The binder covered a surface of dTDP-4-dehydrorhamnose 3,5-epimerase, from the Patescibacteria group, made up of an exposed β-strand, the sheet beside it and a neighboring helical stretch. All structures and effects described here were predicted, and none came from a binding measurement.

Target sequence: MASLYQPLKELKIMEGVFETGIKGLWYIERKQFDDERGFFAEIAYIDKIARLIGQKLVIKQVNYSRSLDRVVRGMHAEDWKKLITVTCGLAFCALADIRPDSASFGKVVNFKLGEGGLGGSLFVEEGIANSFCVIKGPVDYVYCVDRQYSDRDSKGDVAISLFDPDLKIDWPLKKEEMILSERDKNSVSLRQRFPDKF

Starting binder, a 78-residue minibinder: GSEELERQFRELQEDVARLIREPRIYEMRIVPDENDDGETVTVTLYYLDPEGRPREKVYRIAEEAVNRLVAFILNVKR

Predicted starting complex, target first:
């Protein structure tokens, strides 16, 4: 069984913000209320993220996907900040530090996000790869980003194999049972993309 | 004015809530308006109609309403 991230008390660095072992990847706790208090709490944590990173966070694009059972997506790293939330369903999410100059290059952290898992969000700095596998579908996977495609150089975007032998992600679904996009079937290994790291 | 920006914000909220169920949204772009000192943004909502065809709808809202929009989206349930 893959080891799953838990927001332990000793990982807390400010109210509702937890370290993950990858610098630039944080778990952001959410409180759910049945009324407008939940709405106001969500506004407050966006301001909290701005304090965490020492700069204003301006969301410029929201990407929304709905994925059925057996769907697996990733691994994708882009030159933008991401706020990742599973708003419906349950997903196994693997995030990998694939920044070639990072001290934690090659490190993976696995999360179970959504109903029956962690209810918070992941805040992800540029270059960290994200991916997910549907555990209980449909999964609504919402990620908010601080750039648009037109605002950045897509040449730095990286798609790495979900089955990379150096990342060794232990997916909760057999490879032959997965539903993958053509892009995700044809991604490269870490060794192919970053040969100088090996 | 301000009243019209709030009206469009509420229309956007209603459309998001409906479109998350069916038909389905897949992208939203939030662009500061040209020649604006950051006071308004244009939001484009991209979604699929019942036949799976891509559609879009455009709104103008106050820049300060963007965080309210994000909070709303994260709280909308099917």
């Amino acid at each position: 069984m893959a080891s799953l991230y838990q927001p332990l008390k000793e990982l807390k660095i400010m109210e509702g913000v937890f370290e993950t072992g990858i610098k630039g990847l944080w778990y952001i706790e959410r409180k759910q209320f049945d009324d407008e208090r939940g709405f106001f709490a969500e506004i407050a944590y966006i301001d909290k993220i701005a304090r965490l990173i020492g700069q204003k966070l301006v969301i410029k694009q929201v990407n929304y996907s709905r994925s059925l059972d057996r769907v697996v997506r990733g691994m994708h790293a882009e030159d933008w900040k991401k706020l990742i939330t599973v708003t419906c369903g349950l997903a196994f999410c693997a995030l990998a530090d694939i920044r070639p100059d990072s001290a934690s290059f090659g490190k993976v952290v696995n999360f179970k996000l959504g109903e029956g898992g962690l209810g918070g969000s992941l805040f992800v700095e540029e270059g960290i790869a994200n991916s997910f596998c549907v555990i209980k579908g449909p999964v609504d996977y919402v990620y908010c980003v601080d750039r648009q495609y037109s605002d950045r150089d897509s040449k730095g975007d990286v798609a790495i194999s979900l089955f990379d032998p150096d990342l060794k992600i232990d997916w909760p679904l057999k490879k032959e049972e997965m539903i993958l996009s053509e892009r995700d079937k044809n991604s490269v290994s870490l060794r192919q993309r970053f040969p100088d790291k090996f | 004015g301000s009243e019209e920006l709030e009206r469009q914000f509420r229309e956007l909220q209603e459309d998001v809530a409906r479109l998350i169920r069916e038909p389905r949204i897949y992208e939203m772009r939030i662009v500061p308006d040209e020649n604006d000192d950051g006071e308004t943004v244009t939001v484009t909502l991209y979604y699929l109609d019942p036949e799976g065809r891509p559609r879009e709808k455009v709104y103008r809202i106050a820049e300060e309403a963007v965080n309210r929009l994000v909070a709303f989206i994260l709280n909308v349930k099917r």

At the start, the binder's first strand and the loop before it paired with target K60, V62 and Y64. Its second helix lay against target F39, E42, I46 and I59. Each trial mutated the reference, meaning the best binder up to that point.

## Trial 1: E27K, M28F

Together, E27K and M28F in the first strand were computed to be favorable, and the result became the reference. K27 touched target Q61 as the glutamate had, and F28 kept the methionine's packing and backbone hydrogen bond with target V62. Binder R78 gained a hydrogen bond to target Y64, but the similar contacts left the gain largely unexplained.

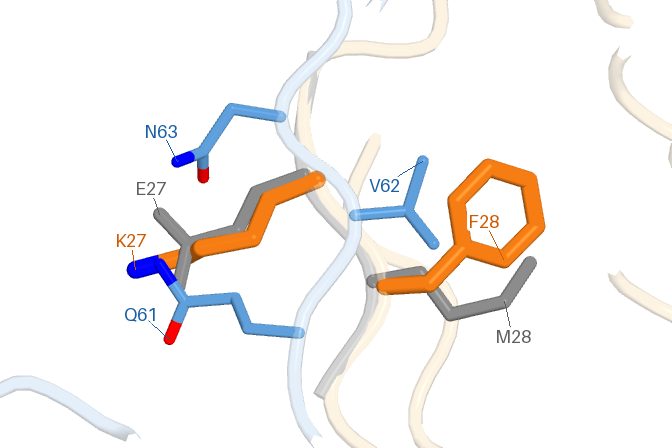
E27K and M28F near target Q61, V62 and N63, with old side chains gray, new ones orange and target residues blue. The close-ups each come from a single predicted structure, whose polar contacts are dashed; the discussion ignores those that don't recur across predictions.

## Trial 2: V70A, N75D

V70A and N75D, in the second helix, were computed to be strongly unfavorable. No reliable binding pose emerged. V70 had packed against target I59, while N75 had only grazed target R30, F33 and E42. Lost hydrophobic bulk or a new negative charge near E42 could have been responsible.

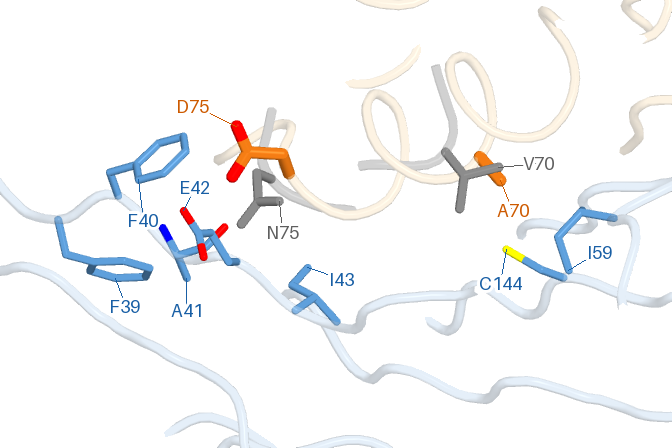
V70A and N75D with target F39, E42, I43 and I59.

## Trial 3: Y26D, F28L, L48Y

The combination of Y26D, F28L and L48Y was computed to be favorable and was carried forward. The strand pairing slid by two residues: the backbone of loop position 26 moved from target Y64 to R66, and strand position 28 moved from target V62 to Y64, against which the leucine packed. Binder I20 and E22 also gained backbone hydrogen bonds to R66, whose positive charge may have suited a nearby aspartate. Position 48, in the second strand, had no lasting target contact before or after. No single mutation could be credited.

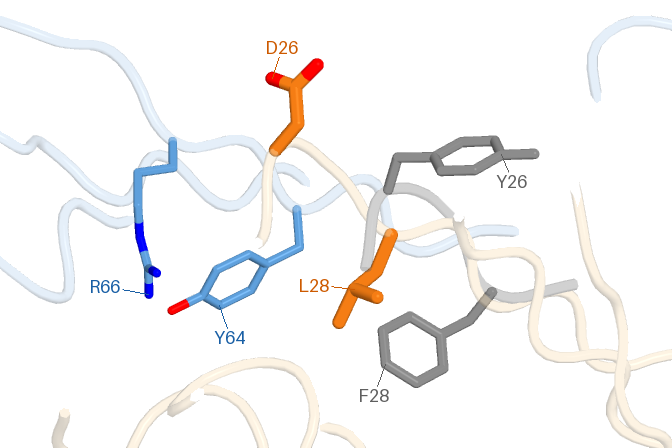
Y26D and F28L at target Y64 and R66, with the old binder laid onto the new pose.

## Trial 4: V70I, A71Y

A strongly unfavorable result was computed for V70I with A71Y in the second helix. Position 70 kept target I59 but exchanged I46 for C144, and the tyrosine met target Y45 where alanine had rested on F39 and E42. The strand slipped back to its earlier pairing, suggesting that the added bulk did not fit beneath the helix.

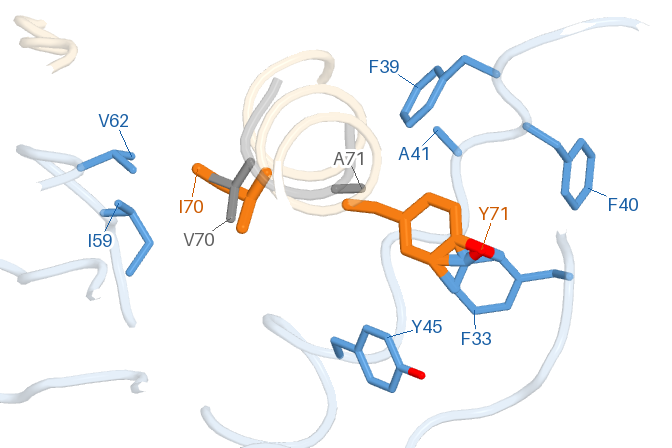
V70I and A71Y with target F39, Y45, I59 and V62.

## Trial 5: I20W, R68M

I20W in the first helix and R68M in the second were computed to be highly unfavorable, leaving the binder's placement uncertain. I20 had packed on target Y64 and made a backbone hydrogen bond to R66, while R68 had lain against target F39. Tryptophan may have been too large, though the loss of arginine could also have mattered.

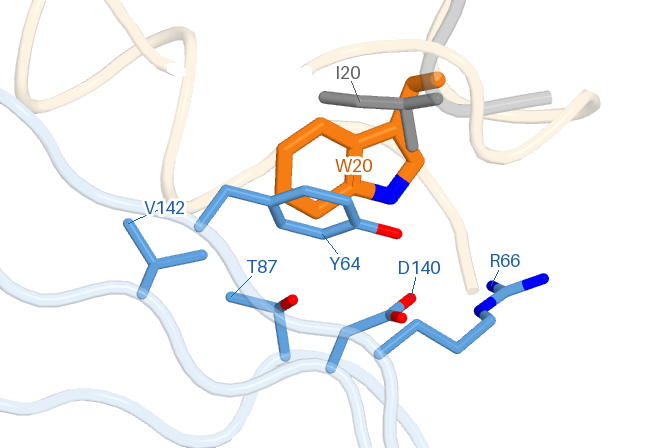
I20W near target Y64, R66 and D140.

## Trial 6: L28M

On its own, L28M was computed to be neutral, and the reference stood. Methionine preserved both the strand's backbone bond to target Y64 and the packing against it, as might be expected of a flexible hydrophobic residue of similar size.

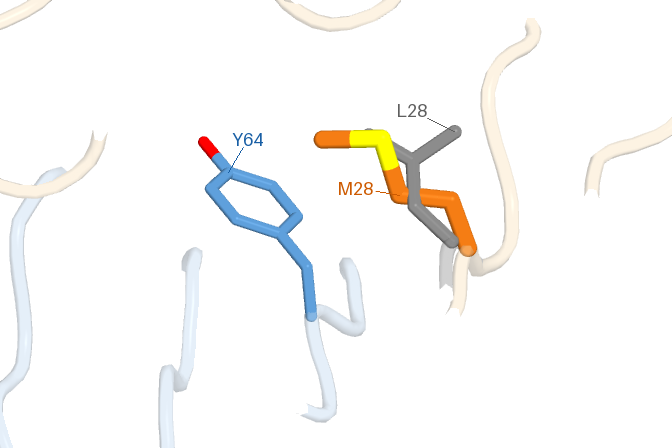
L28M beside target Y64.

## Trial 7: P32H

P32H, farther along the first strand, made no appreciable computed difference and was not kept. Proline had simply packed on target K60. Histidine, which has a backbone NH, paired with K60 and added hydrogen bonds to target I59 and Q148. Why these extra contacts brought no benefit was unclear.

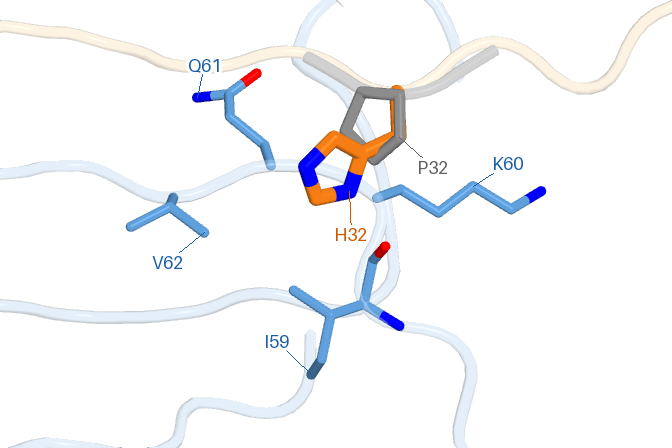
P32H beside target I59, K60, Q61 and V62.

## Trial 8: V31I, N67Y, R78Y

The computed effect of V31I, N67Y and R78Y was neutral, so none was retained. Strand residue I31 kept target Q148 but lost Q61. In the second helix, Y67 reached beyond target I46 to K56, L57 and I59. At the C-terminus, tyrosine replaced the arginine's salt bridge to target D140 with hydrogen bonds to R66 and D140. Gains and losses may have canceled.

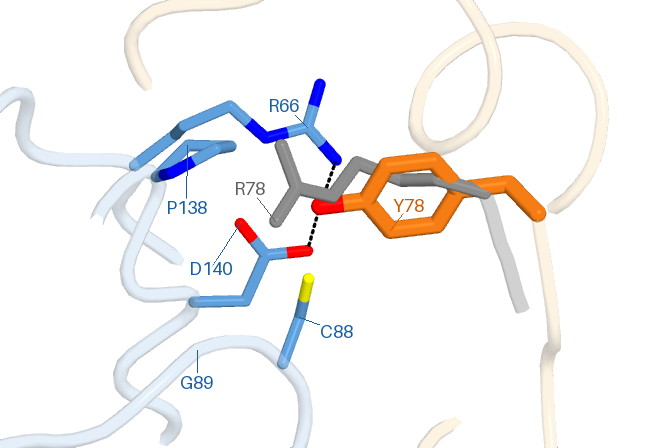
R78Y among target R66, C88, P138 and D140.

## Trial 9: I20M, I30Y

I20M with I30Y was computed to be unfavorable. M20 retained the first helix's contacts with target Y64 and R66, and Y30 kept the strand bond to target V62 while adding packing there. However, binder I25, V31 and I73 lost touch with target R66, Q61 and Y64, respectively, so the new shapes may have disturbed their neighbors.

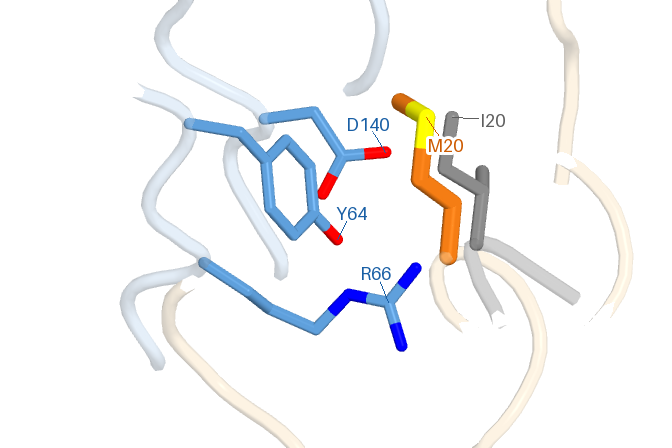
I20M near target Y64, R66 and D140.

## Trial 10: L28I

The single mutation L28I was computed to be unfavorable. Position 28 left target Y64 and paired with V62, returning the strand to its earlier alignment, and binder E22 and I25 lost target R66. Since leucine and methionine both held the newer alignment, isoleucine's branching next to the backbone probably fitted poorly against Y64.

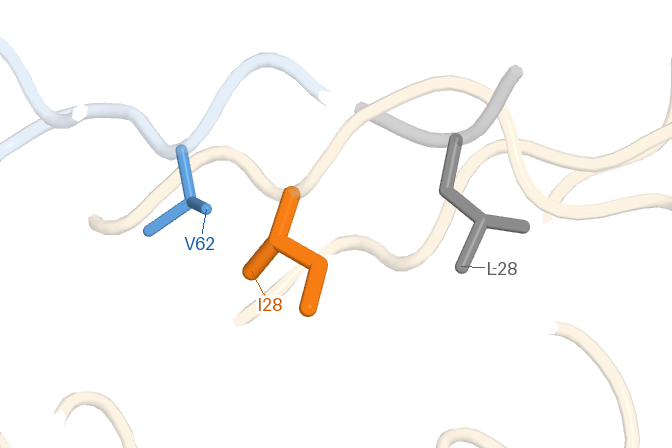
L28I at target V62, with the old binder laid onto the new pose.

## Trial 11: I30M, L74F, N75Q

For I30M, L74F and N75Q together, the computed outcome was unfavorable. M30 kept the strand bond to target V62 and packed against it, and Q75 leaned more fully on target E42. In the second helix, F74 added target L83 and C144 to the leucine's T85 and V142, but lost the backbone hydrogen bond to target R30. The ring may have crowded this hydrophobic patch, although its effect was not isolated.

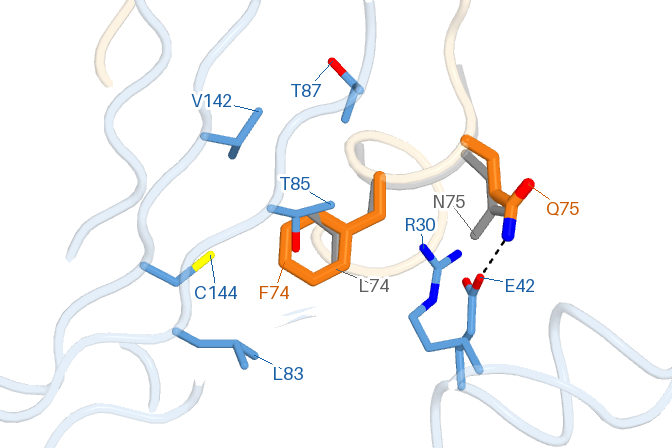
L74F and N75Q with target R30, E42, L83, T85, V142 and C144.

## Trial 12: D26N, R78A

D26N and R78A were computed to be neutral as a pair, leaving the reference unchanged. N26 maintained the loop's backbone bond to target R66, while A78 gave up the salt bridge to target D140 and most of the terminal packing. Neither charge appeared essential, perhaps because removing arginine also relieved repulsion from R66.

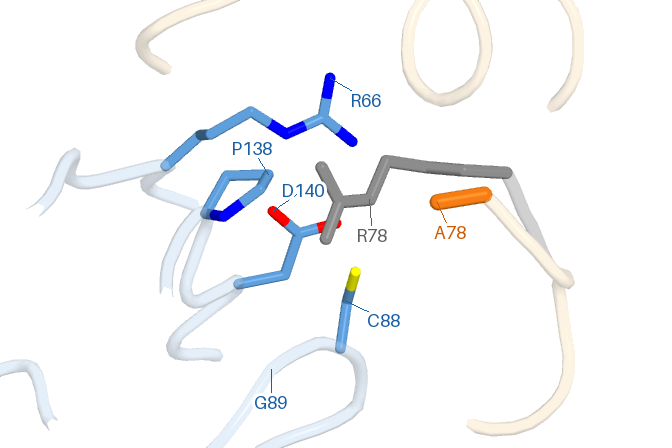
R78A near target R66, C88 and D140.

## Trial 13: E63D, V70S

In the second helix, E63D plus V70S was computed to be severely unfavorable, and the complex had no dependable pose. E63 had only brushed target K56, whereas V70 had packed on target I46 and I59. A small polar serine among those isoleucines was the likelier cause, consistent with the earlier trial containing V70A.

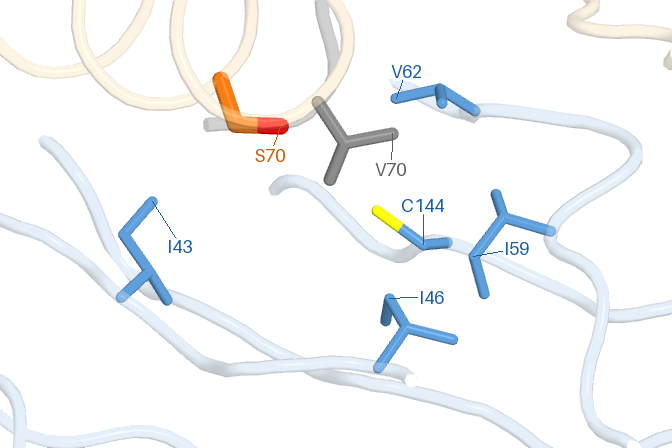
V70S with target I43, I46, I59, V62 and C144.

## Trial 14: I20F, D26T

Combining I20F and D26T was computed to be strongly unfavorable. F20 still packed on target Y64 but lost the first helix's backbone bond to R66, and T26 paired with Y64 instead of R66. Either the larger ring or the branched threonine could have pushed the strand back to its starting alignment.

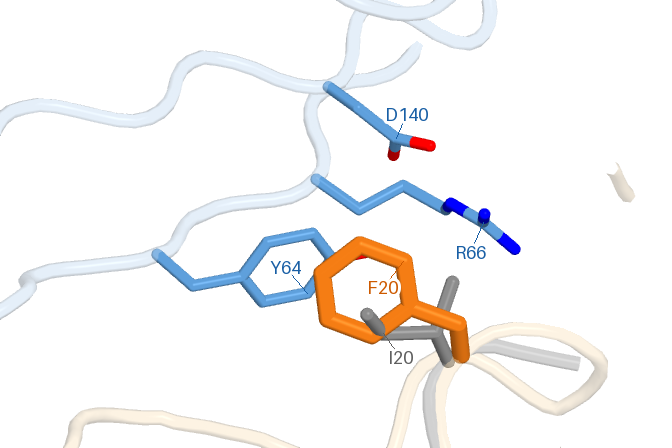
I20F near target Y64, R66 and D140.

## Trial 15: D26Y, K27E

Restoring two starting residues through D26Y and K27E gave a computed result that was strongly unfavorable. Y26 paired with target Y64 again, position 27 moved from target S65 to Q61, and binder I20, E22 and I25 all lost target R66. This suggested that one or both positions helped set the strand's alignment.

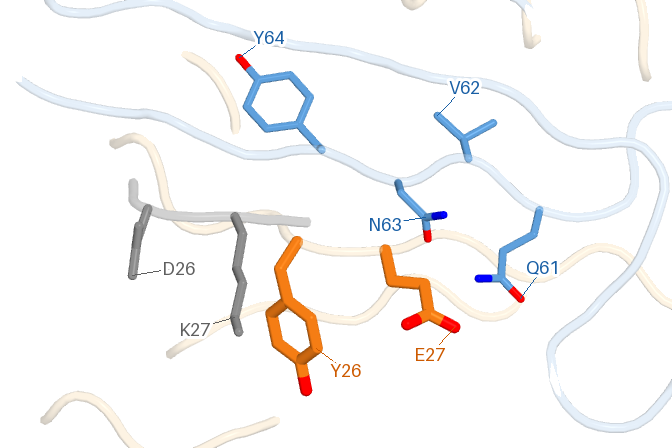
D26Y and K27E along target Q61 to Y64, with the old binder laid onto the new pose.

## Trial 16: P32I

P32I alone was computed to be favorable and became the reference. Isoleucine kept the proline's packing on target K60, added packing on I59, and formed backbone hydrogen bonds with target K60 and Q148. Histidine had made these contacts without benefit, so the gain probably depended on isoleucine's hydrophobic character or its preference for β-strands.

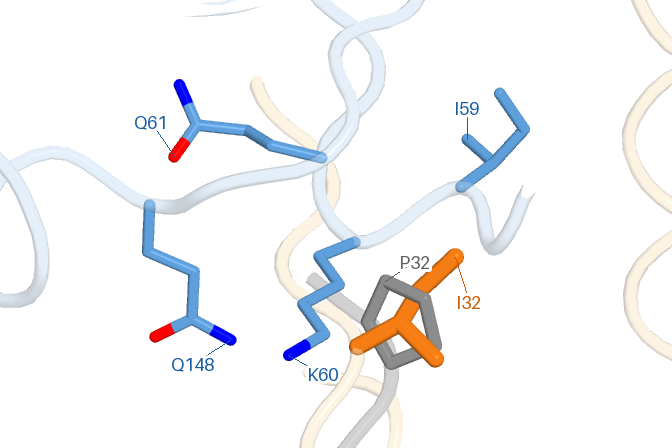
P32I beside target I59, K60, Q61 and Q148.

## Trial 17: D33S, E63K, L74E

D33S, E63K and L74E were jointly computed to be very unfavorable, with no convincing docked arrangement. Strand residue D33 had hydrogen-bonded to target Q148, helix residue E63 had been marginally near target K56, and L74 had packed on target E42, T85 and V142. Placing glutamate in that largely nonpolar site beside another acid was a plausible cause, though the other mutations may have contributed.

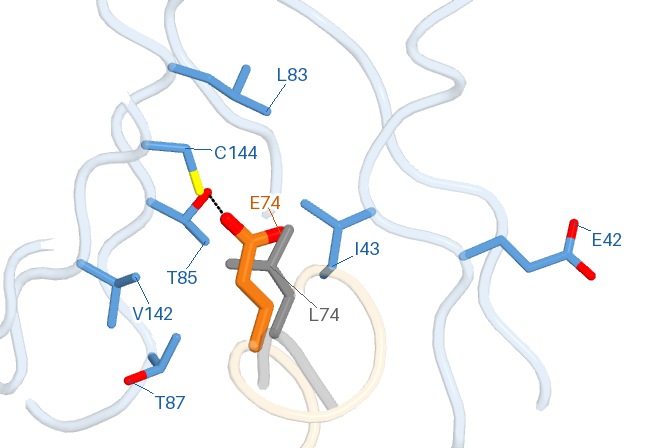
L74E among target E42, L83, T85 and V142.

## Trial 18: E34R, R78E

The charge reversals E34R and R78E were computed to be neutral and were not adopted. At position 34 in the first strand, a faint contact with target V58 gave way to a like-charge approach to target K56. E78 had no stable target contact, again suggesting that the terminal salt bridge to target D140 was dispensable.

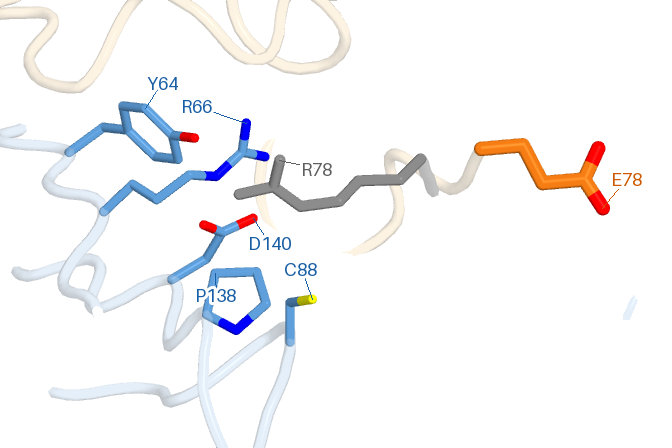
R78E near target Y64, R66, P138 and D140.

## The best design and the target's preferences

The best design came from trial 16 and carried Y26D, E27K, M28L, P32I and L48Y. It was computed to be far more favorable than the start, with a confidently predicted interface.

Final binder: GSEELERQFRELQEDVARLIREPRIDKLRIVIDENDDGETVTVTLYYYDPEGRPREKVYRIAEEAVNRLVAFILNVKR

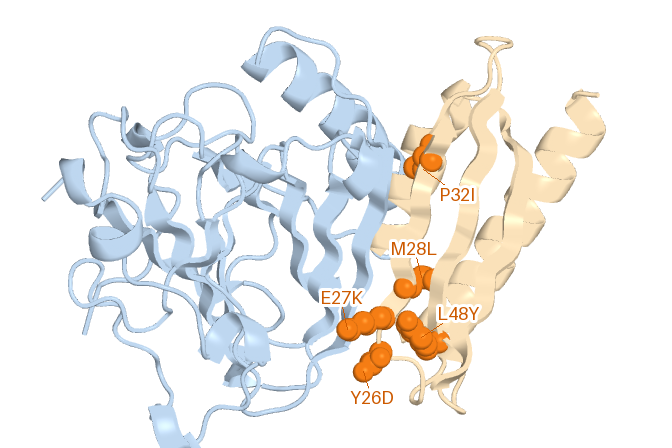
The final complex, with the target pale blue, the binder pale orange and side chains that differ from the start as orange spheres.

The predictions favored a binder that extended the target's sheet, with binder positions 26, 28, 30 and 32 paired to target R66, Y64, V62 and K60. They supported aspartate or asparagine at 26, leucine or methionine at 28, and isoleucine at 32. Isoleucine at 28 was disfavored, as were combinations that placed larger residues at 20 or 30.

On the second helix, the predictions favored keeping compact hydrophobic residues: V70 against target I59, A71 against F39 and E42, and L74 against T85 and V142. Variants with smaller, larger or polar replacements there all fared worse, although each carried other mutations too. Position 78 tolerated varied side chains. Overall, the predictions favored preserving the strand alignment and the helix's close fit over simply adding contacts.